Scientist: The target is TusB, a subunit of a bacterial sulfurtransferase complex, and the binder is a nanobody, numbered sequentially along its chain.

Target: MLHIVNKSATERSSLESCLRMATKGSAVLLIEDAVYAATNGNAAAAKIQAAAADLKIYALGPDLAARGMAGRVLDGVNVVDYGGFVDLVAEHSNCQSWL

Starting nanobody: QVQLQESGGGLVQAGESLRLSCAASGGTSDLYLMGWFRQAPGKEREFVASILWSDGSTYAMDFVKGRFTISRDNSKNTLYLQMNSLKPEDTAVYYCAALVRRPGYPGYEIPLYWGQGTQVTVSS

The predicted pose of the binder on its target:
Amino acid sequence: MLHIVNKSATERSSLESCLRMATKGSAVLLIEDAVYAATNGNAAAAKIQAAAADLKIYALGPDLAARGMAGRVLDGVNVVDYGGFVDLVAEHSNCQSWL
Amino acid sequence: QVQLQESGGGLVQAGESLRLSCAASGGTSDLYLMGWFRQAPGKEREFVASILWSDGSTYAMDFVKGRFTISRDNSKNTLYLQMNSLKPEDTAVYYCAALVRRPGYPGYEIPLYWGQGTQVTVSS
């Protein structure tokens, strides 16, 4: 299962809901404002690092760069480009978006 | 259903140029991202370049920077790849891909569509 999250944790609880509901071994892709949760100093960082033990956590590199965060990505988060984004979608039979 | 049709491939000599086109039709009201991938014989498909449909911003892999230019015609839902200074290692089937945003549960889906591919062959 691929879960796609595009809202910041401070704006919506959808990241927390996604992390709670995701089956072990699932992939979570952070895009748009959700990429802030994958960075050092963000309030959601501890939750992301804890989730990385059971989930494959990805963040979209272009969105990180657009927000000035490319150098601040947490250990355990996999940065992907748009090609990796497409590959993740192609490799998973089910995708769920979170608002 | 989004349908993608590539065109513009062919056989060229090293150093020459080709322009690929990809026309998107059917259900294209919320294109999110379009891009080009390629697959050489015996190799895995690899990402080449993409364009974000909302603002036209582009991203290209380092191995094609300065030689390939991705562009679009938003009014025709058509994606282009201008390939200059072609090398034999650029020989591959080139695929157009689109991510389309549409309503889903609990919010929206981002289905992925592929074209059938167009062959580019660069002879030395």

What is the site like?

Colleague: It combines helical residues, including Tyr82, Phe85, Val86 and Val89, with the strand and loop from Cys95 to Leu99. Every structure and binding outcome here comes from computation, not measurement. The starting nanobody, our first incumbent, has no reliably predicted pose.

Scientist: What does Tyr32→Ser do in the binder's CDR1?

Colleague: It is predicted to bind worse. It removes an aromatic ring, but neither version docks convincingly, so contacts can't tell us why.

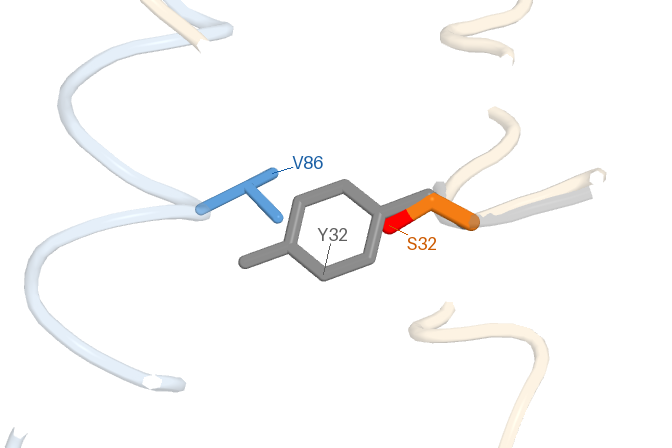
Tyr32→Ser near target Val86, with the old binder overlaid on the new pose and, as in all close-ups, the old side chain gray, the new orange and target residues blue. In every panel, a dashed line is a polar contact in that particular model; the text counts only contacts that most of the models share.

Scientist: And Leu52→Val in CDR2 with Gly107→Ser in CDR3?

Colleague: That mutant ranks lower. Its placement is also uncertain, and the two effects can't be separated.

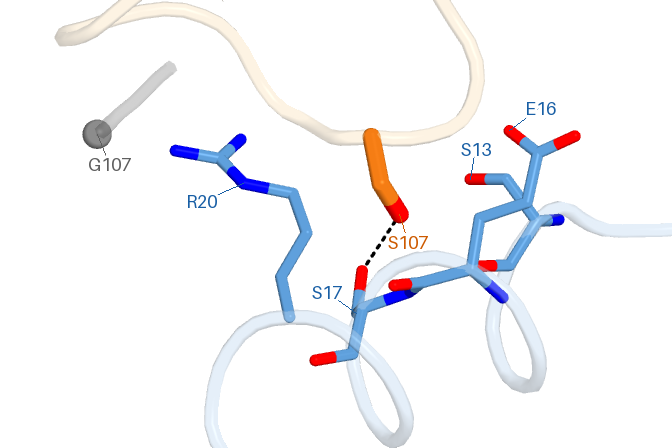
Gly107→Ser with target Ser13, Glu16, Ser17 and Arg20, the old binder overlaid on the new pose.

Scientist: How about Tyr105→His and Ile110→Val?

Colleague: The pair is predicted to be deleterious. Both CDR3 side chains shrink, with no dependable interface to interpret.

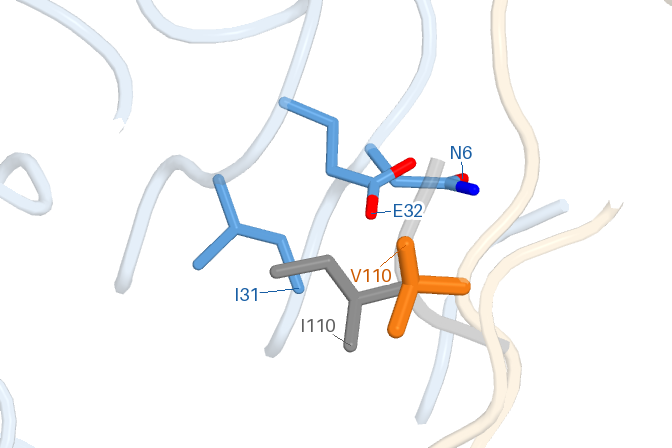
Ile110→Val with target Asn6, Ile31 and Glu32, the old binder overlaid on the new pose.

Scientist: Glu109→Asp with Leu112→Thr?

Colleague: This ranks lower too. An acid shortens and a hydrophobic residue turns polar, but the pose stays unresolved.

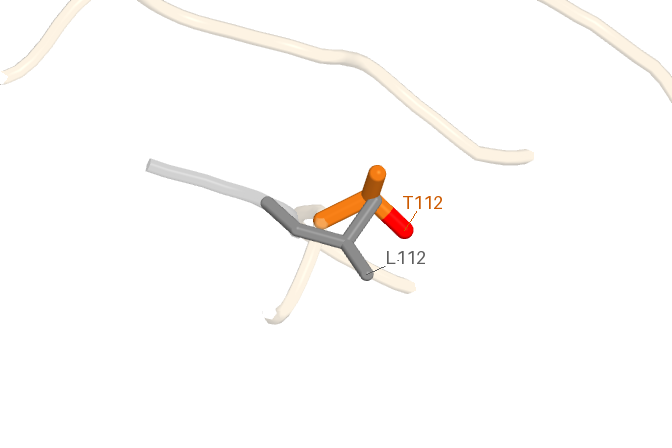
Leu112→Thr, the old binder overlaid on the new pose, with no target residue close enough to draw.

Scientist: What about Ile110→Val alone?

Colleague: It is predicted to bind worse. Losing one methyl group is unfavorable even without His105, though there is no trustworthy pose to explain it.

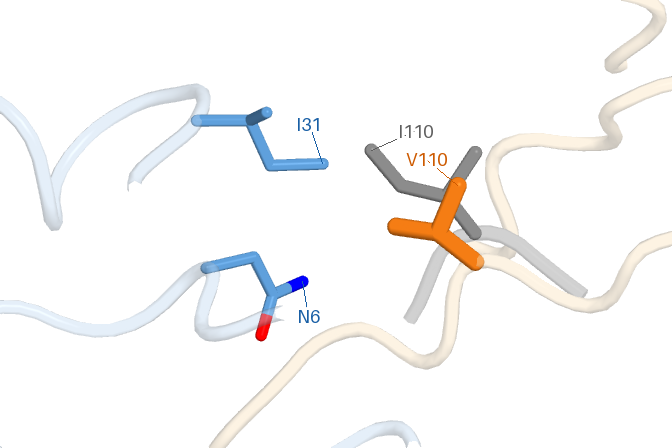
Ile110→Val with target Asn6 and Ile31, the old binder overlaid on the new pose.

Scientist: And Arg101→Leu in CDR3?

Colleague: It is predicted to bind far better, and becomes the incumbent. A well-defined pose appears, with binder Leu101 against the target's Leu99. That nonpolar neighbor plausibly suits leucine better than a charged arginine, which is costly to strip of water.

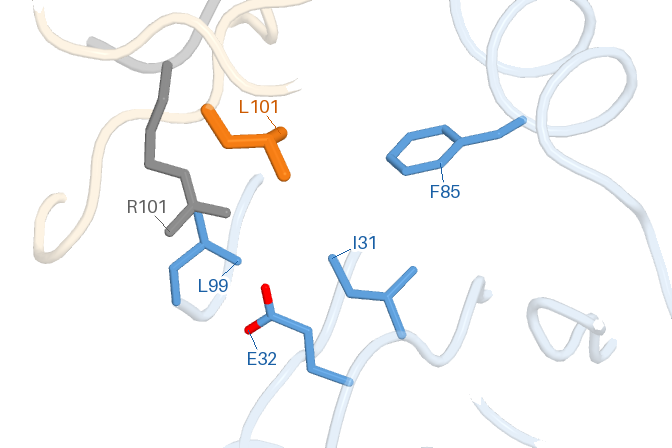
Arg101→Leu with target Ile31, Glu32, Phe85 and Leu99.

Scientist: What does Pro106→Gly do?

Colleague: It is predicted to be neutral, so the incumbent stays. Either residue just grazes target Gln96 and Ser97, suggesting that the proline ring adds little.

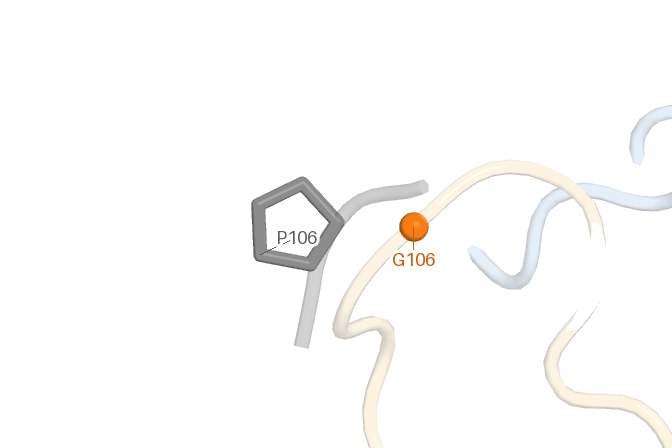
Pro106→Gly, the old binder overlaid on the new pose, with no target residue close enough to draw.

Scientist: Tyr32→Phe together with Tyr108→Glu?

Colleague: The mutant ranks lower. Phenylalanine rests against target Phe85 as tyrosine does, while position 108 still brushes target Cys95 and Gln96 but leaves Ser97. The missing hydroxyl or the new charge could be responsible.

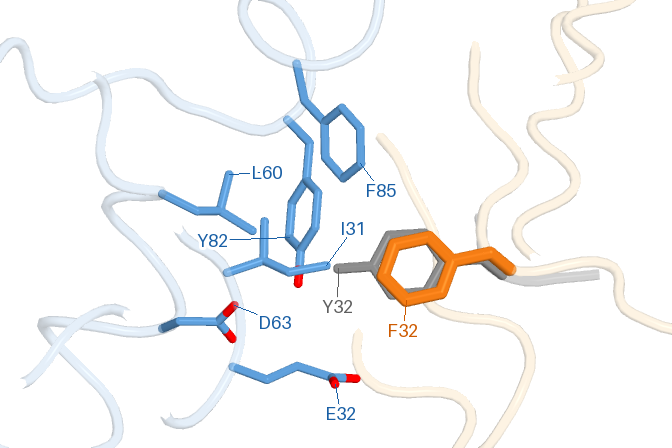
Tyr32→Phe with target Ile31, Glu32, Leu60, Asp63, Tyr82 and Phe85.

Scientist: And Pro106→Gly with Tyr108→Glu?

Colleague: That is predicted to be beneficial, and both mutations carry forward. Binder Gly106 skims only target Gln96, and Glu108 gives up the tyrosine's light touch on Cys95, Gln96 and Ser97, so contacts don't explain the gain. Since glycine alone is neutral, glutamate seems to help, at least in its company. That casts suspicion on Phe32 in the previous mutant.

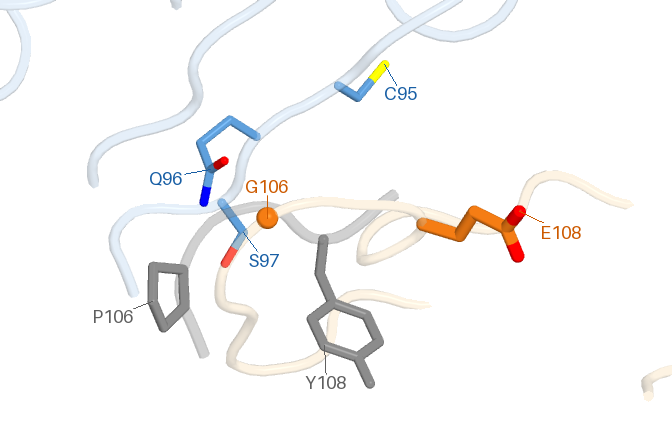
Tyr108→Glu and Pro106→Gly with target Cys95, Gln96 and Ser97.

Scientist: How do Leu52→Ile and Tyr105→Arg fare?

Colleague: They rank lower than the new incumbent. Either residue at 52 lies against target Tyr82, and Arg105 brushes target Ser97 where tyrosine has no stable partner. These small differences offer no clear cause.

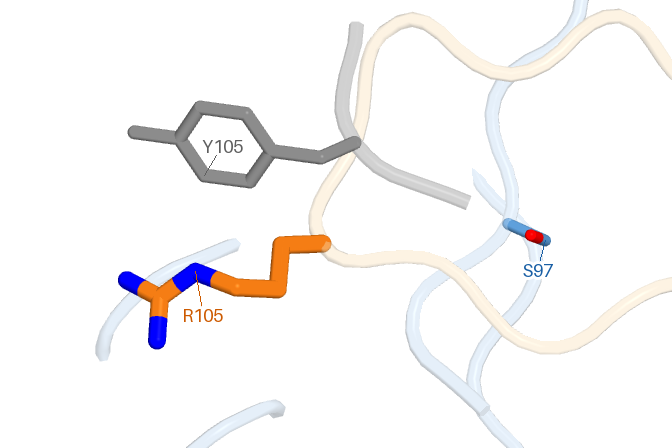
Tyr105→Arg with target Ser97, the old binder overlaid on the new pose.

Scientist: Leu33→His with Gly104→Pro?

Colleague: This is predicted to bind far worse, and the pose becomes unreliable. In the incumbent, Leu33 sits against target Tyr82 and Gly104 lightly meets target Ser97. Histidine makes a greasy contact polar, while proline stiffens the loop and removes a backbone NH. Either could be costly.

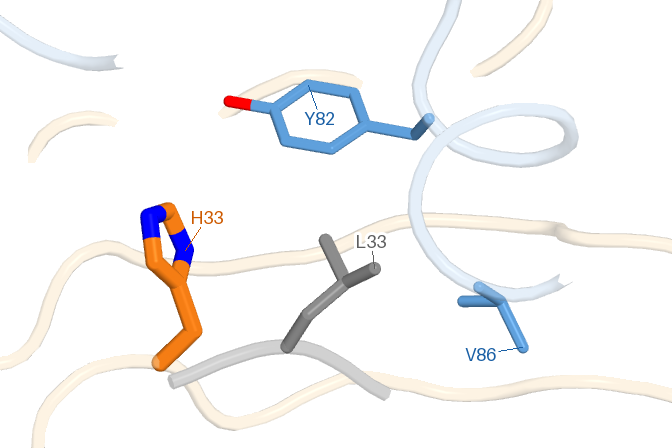
Leu33→His with target Tyr82 and Val86.

Scientist: What about Gly107→Arg and Leu112→Val?

Colleague: The pair is predicted to be deleterious. Position 107 loses its faint contact with target Gln96. Leu112 spans target Val86, Val89 and Ala90, whereas valine misses Ala90. Reach may matter along this helix, though the arginine confounds the comparison.

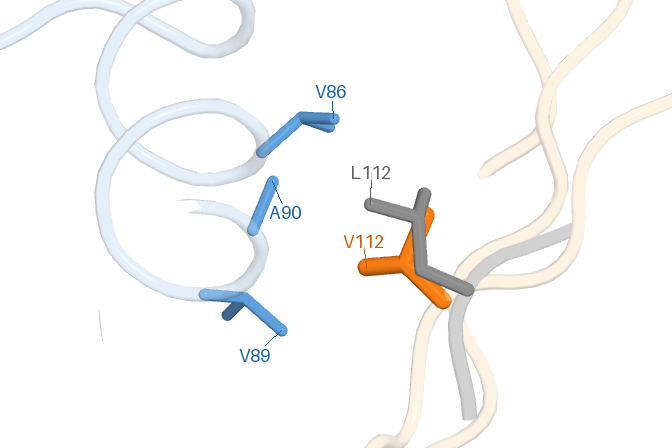
Leu112→Val with target Val86, Val89 and Ala90.

Scientist: And Gly106→Tyr with Leu112→Asp?

Colleague: That ranks far lower, with no convincing pose left. Aspartate would put a charge on the nonpolar patch that Leu112 covers, and tyrosine might crowd the loop beside target Gln96. Neither effect is isolated.

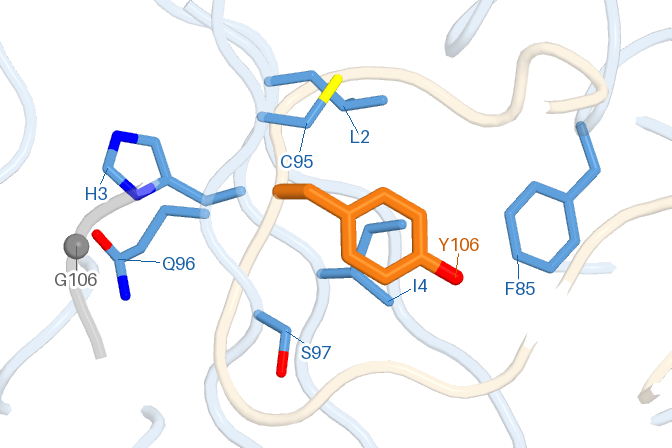
Gly106→Tyr with target residues including Ile4, Cys95, Gln96 and Ser97, the mutant overlaid on the earlier pose.

Scientist: Tyr32→Leu plus Tyr105→Trp?

Colleague: The mutant is predicted to bind far worse, and its docking is uncertain. Binder Tyr32 rests on target Phe85, while Tyr105 has no consistent contact. Losing the ring at 32 is a plausible cause, but the bulkier tryptophan may contribute.

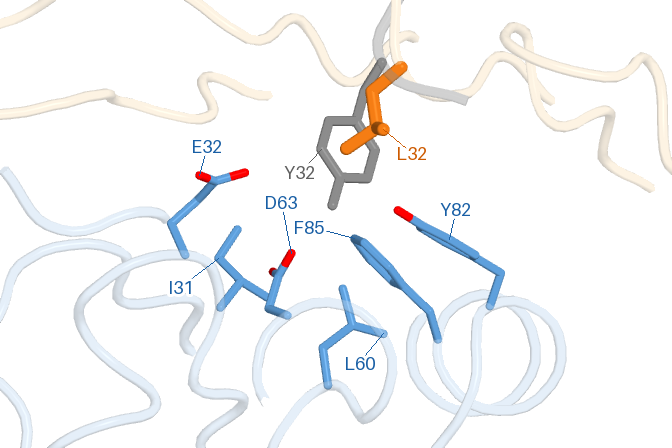
Tyr32→Leu with target Ile31, Glu32, Leu60, Asp63, Tyr82 and Phe85.

Scientist: What does Leu33→Arg do alone?

Colleague: It is predicted to be strongly deleterious. Leucine's fit against target Tyr82 gives way to an unresolved pose. Together with the histidine mutant, this suggests the position needs a nonpolar side chain.

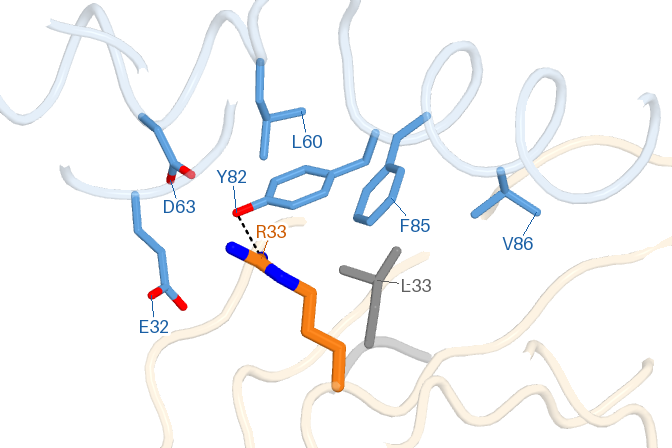
Leu33→Arg with target Glu32, Leu60, Asp63, Tyr82, Phe85 and Val86.

Scientist: And Tyr32→Ile?

Colleague: It ranks far lower, and again no clear pose survives. Hydrophobicity alone seems insufficient beside target Phe85. Tyrosine's flat ring probably fits better, and the phenylalanine mutant hints that its hydroxyl matters too.

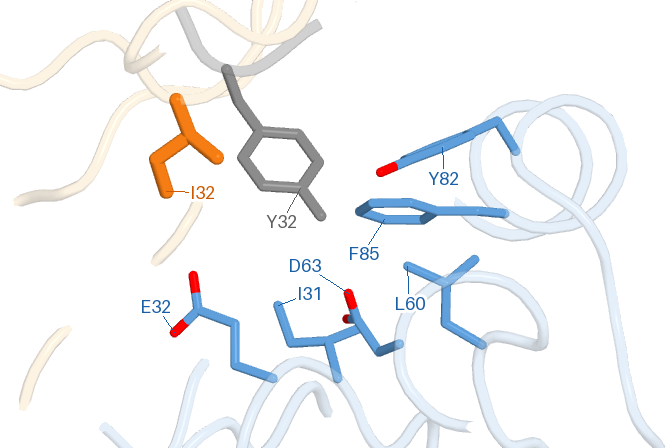
Tyr32→Ile with target Ile31, Glu32, Leu60, Asp63, Tyr82 and Phe85.

Scientist: How about Tyr59→Ala in CDR2 with Pro111→Lys in CDR3?

Colleague: This is predicted to bind better, and takes over as incumbent. Tyr59 lies against target Pro62, Asp81 and Tyr82, whereas alanine only grazes Tyr82. Binder Phe47 also loses Tyr82, and neither residue at 111 holds a contact. Those losses don't explain the gain. The binder may settle differently, but neither mutation can take sole credit.

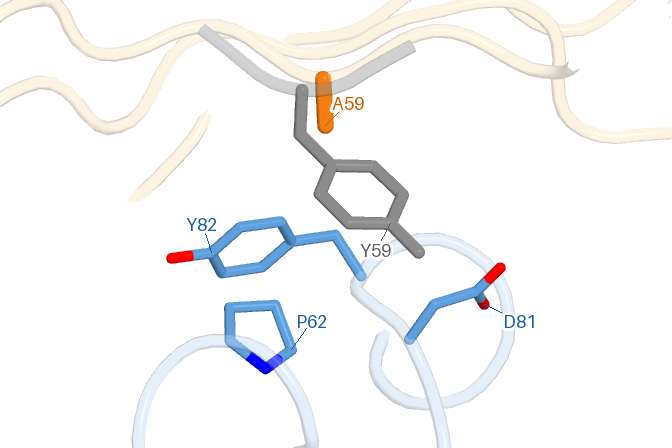
Tyr59→Ala with target Pro62, Asp81 and Tyr82.

Scientist: Gly106→Ser with Ile110→Leu?

Colleague: The pair is predicted to bind far worse. In the current incumbent, Gly106 makes a backbone hydrogen bond with target Ser97, and Ile110 nestles among target Ile4, Val89, Cys95 and Ser97. Serine loses that bond, and leucine meets Phe85 instead. Binder Gly104 also loses its hydrogen bonds to target Ser97 and Leu99, and binder Leu101 leaves Phe85.

Binder Tyr32 gains a hydrogen bond to target Glu32, and binder Arg45 a salt bridge with target Asp87, but these apparently can't compensate. Either mutation could be displacing CDR3.

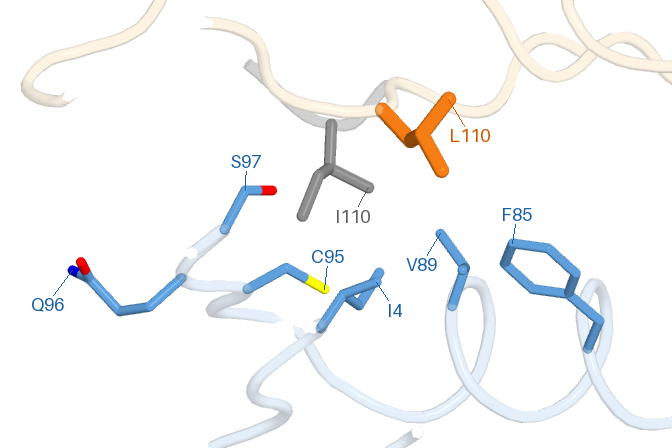
Ile110→Leu with target Ile4, Phe85, Val89, Cys95, Gln96 and Ser97.

Scientist: Which design comes out best overall?

Colleague: The one carrying Tyr59→Ala, Arg101→Leu, Pro106→Gly, Tyr108→Glu and Pro111→Lys. It is predicted to bind far better than the start, with a confidently modelled interface.

Final nanobody: QVQLQESGGGLVQAGESLRLSCAASGGTSDLYLMGWFRQAPGKEREFVASILWSDGSTAAMDFVKGRFTISRDNSKNTLYLQMNSLKPEDTAVYYCAALVLRPGYGGEEIKLYWGQGTQVTVSS

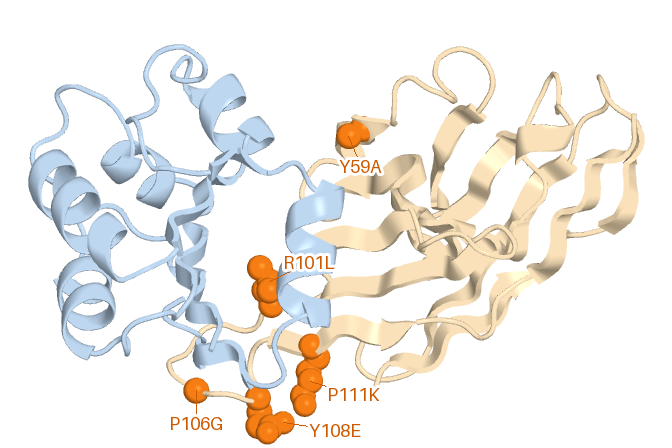
The final complex, with the target pale blue, the binder pale orange and side chains that differ from the start as orange spheres.

Scientist: So what does this target want from a binder?

Colleague: The predictions favor nonpolar cover over its helix. Binder Tyr32, Leu33 and Leu52 gather around target Tyr82, while Tyr32 and the binder's Leu99 and Leu101 meet Phe85. Leu101 also reaches the target's Leu99, and is the only lone mutation to give a gain. Binder Leu112 covers Val86, Val89 and Ala90, and framework Phe37, Phe47 and Trp114 add packing around Gly83 and Val86, though these framework residues are untested.

Along the target's Cys95 to Leu99 stretch, the predictions favor backbone hydrogen bonds from binder Gly104 and Gly106, with Ile110 tucked alongside and Tyr105 against target Trp98. They disfavor arginine at binder positions 33 and 101, and replacing Tyr32. From paired mutations, and so less firmly, they also disfavor a shorter or charged residue at 112 and side chains on those glycines.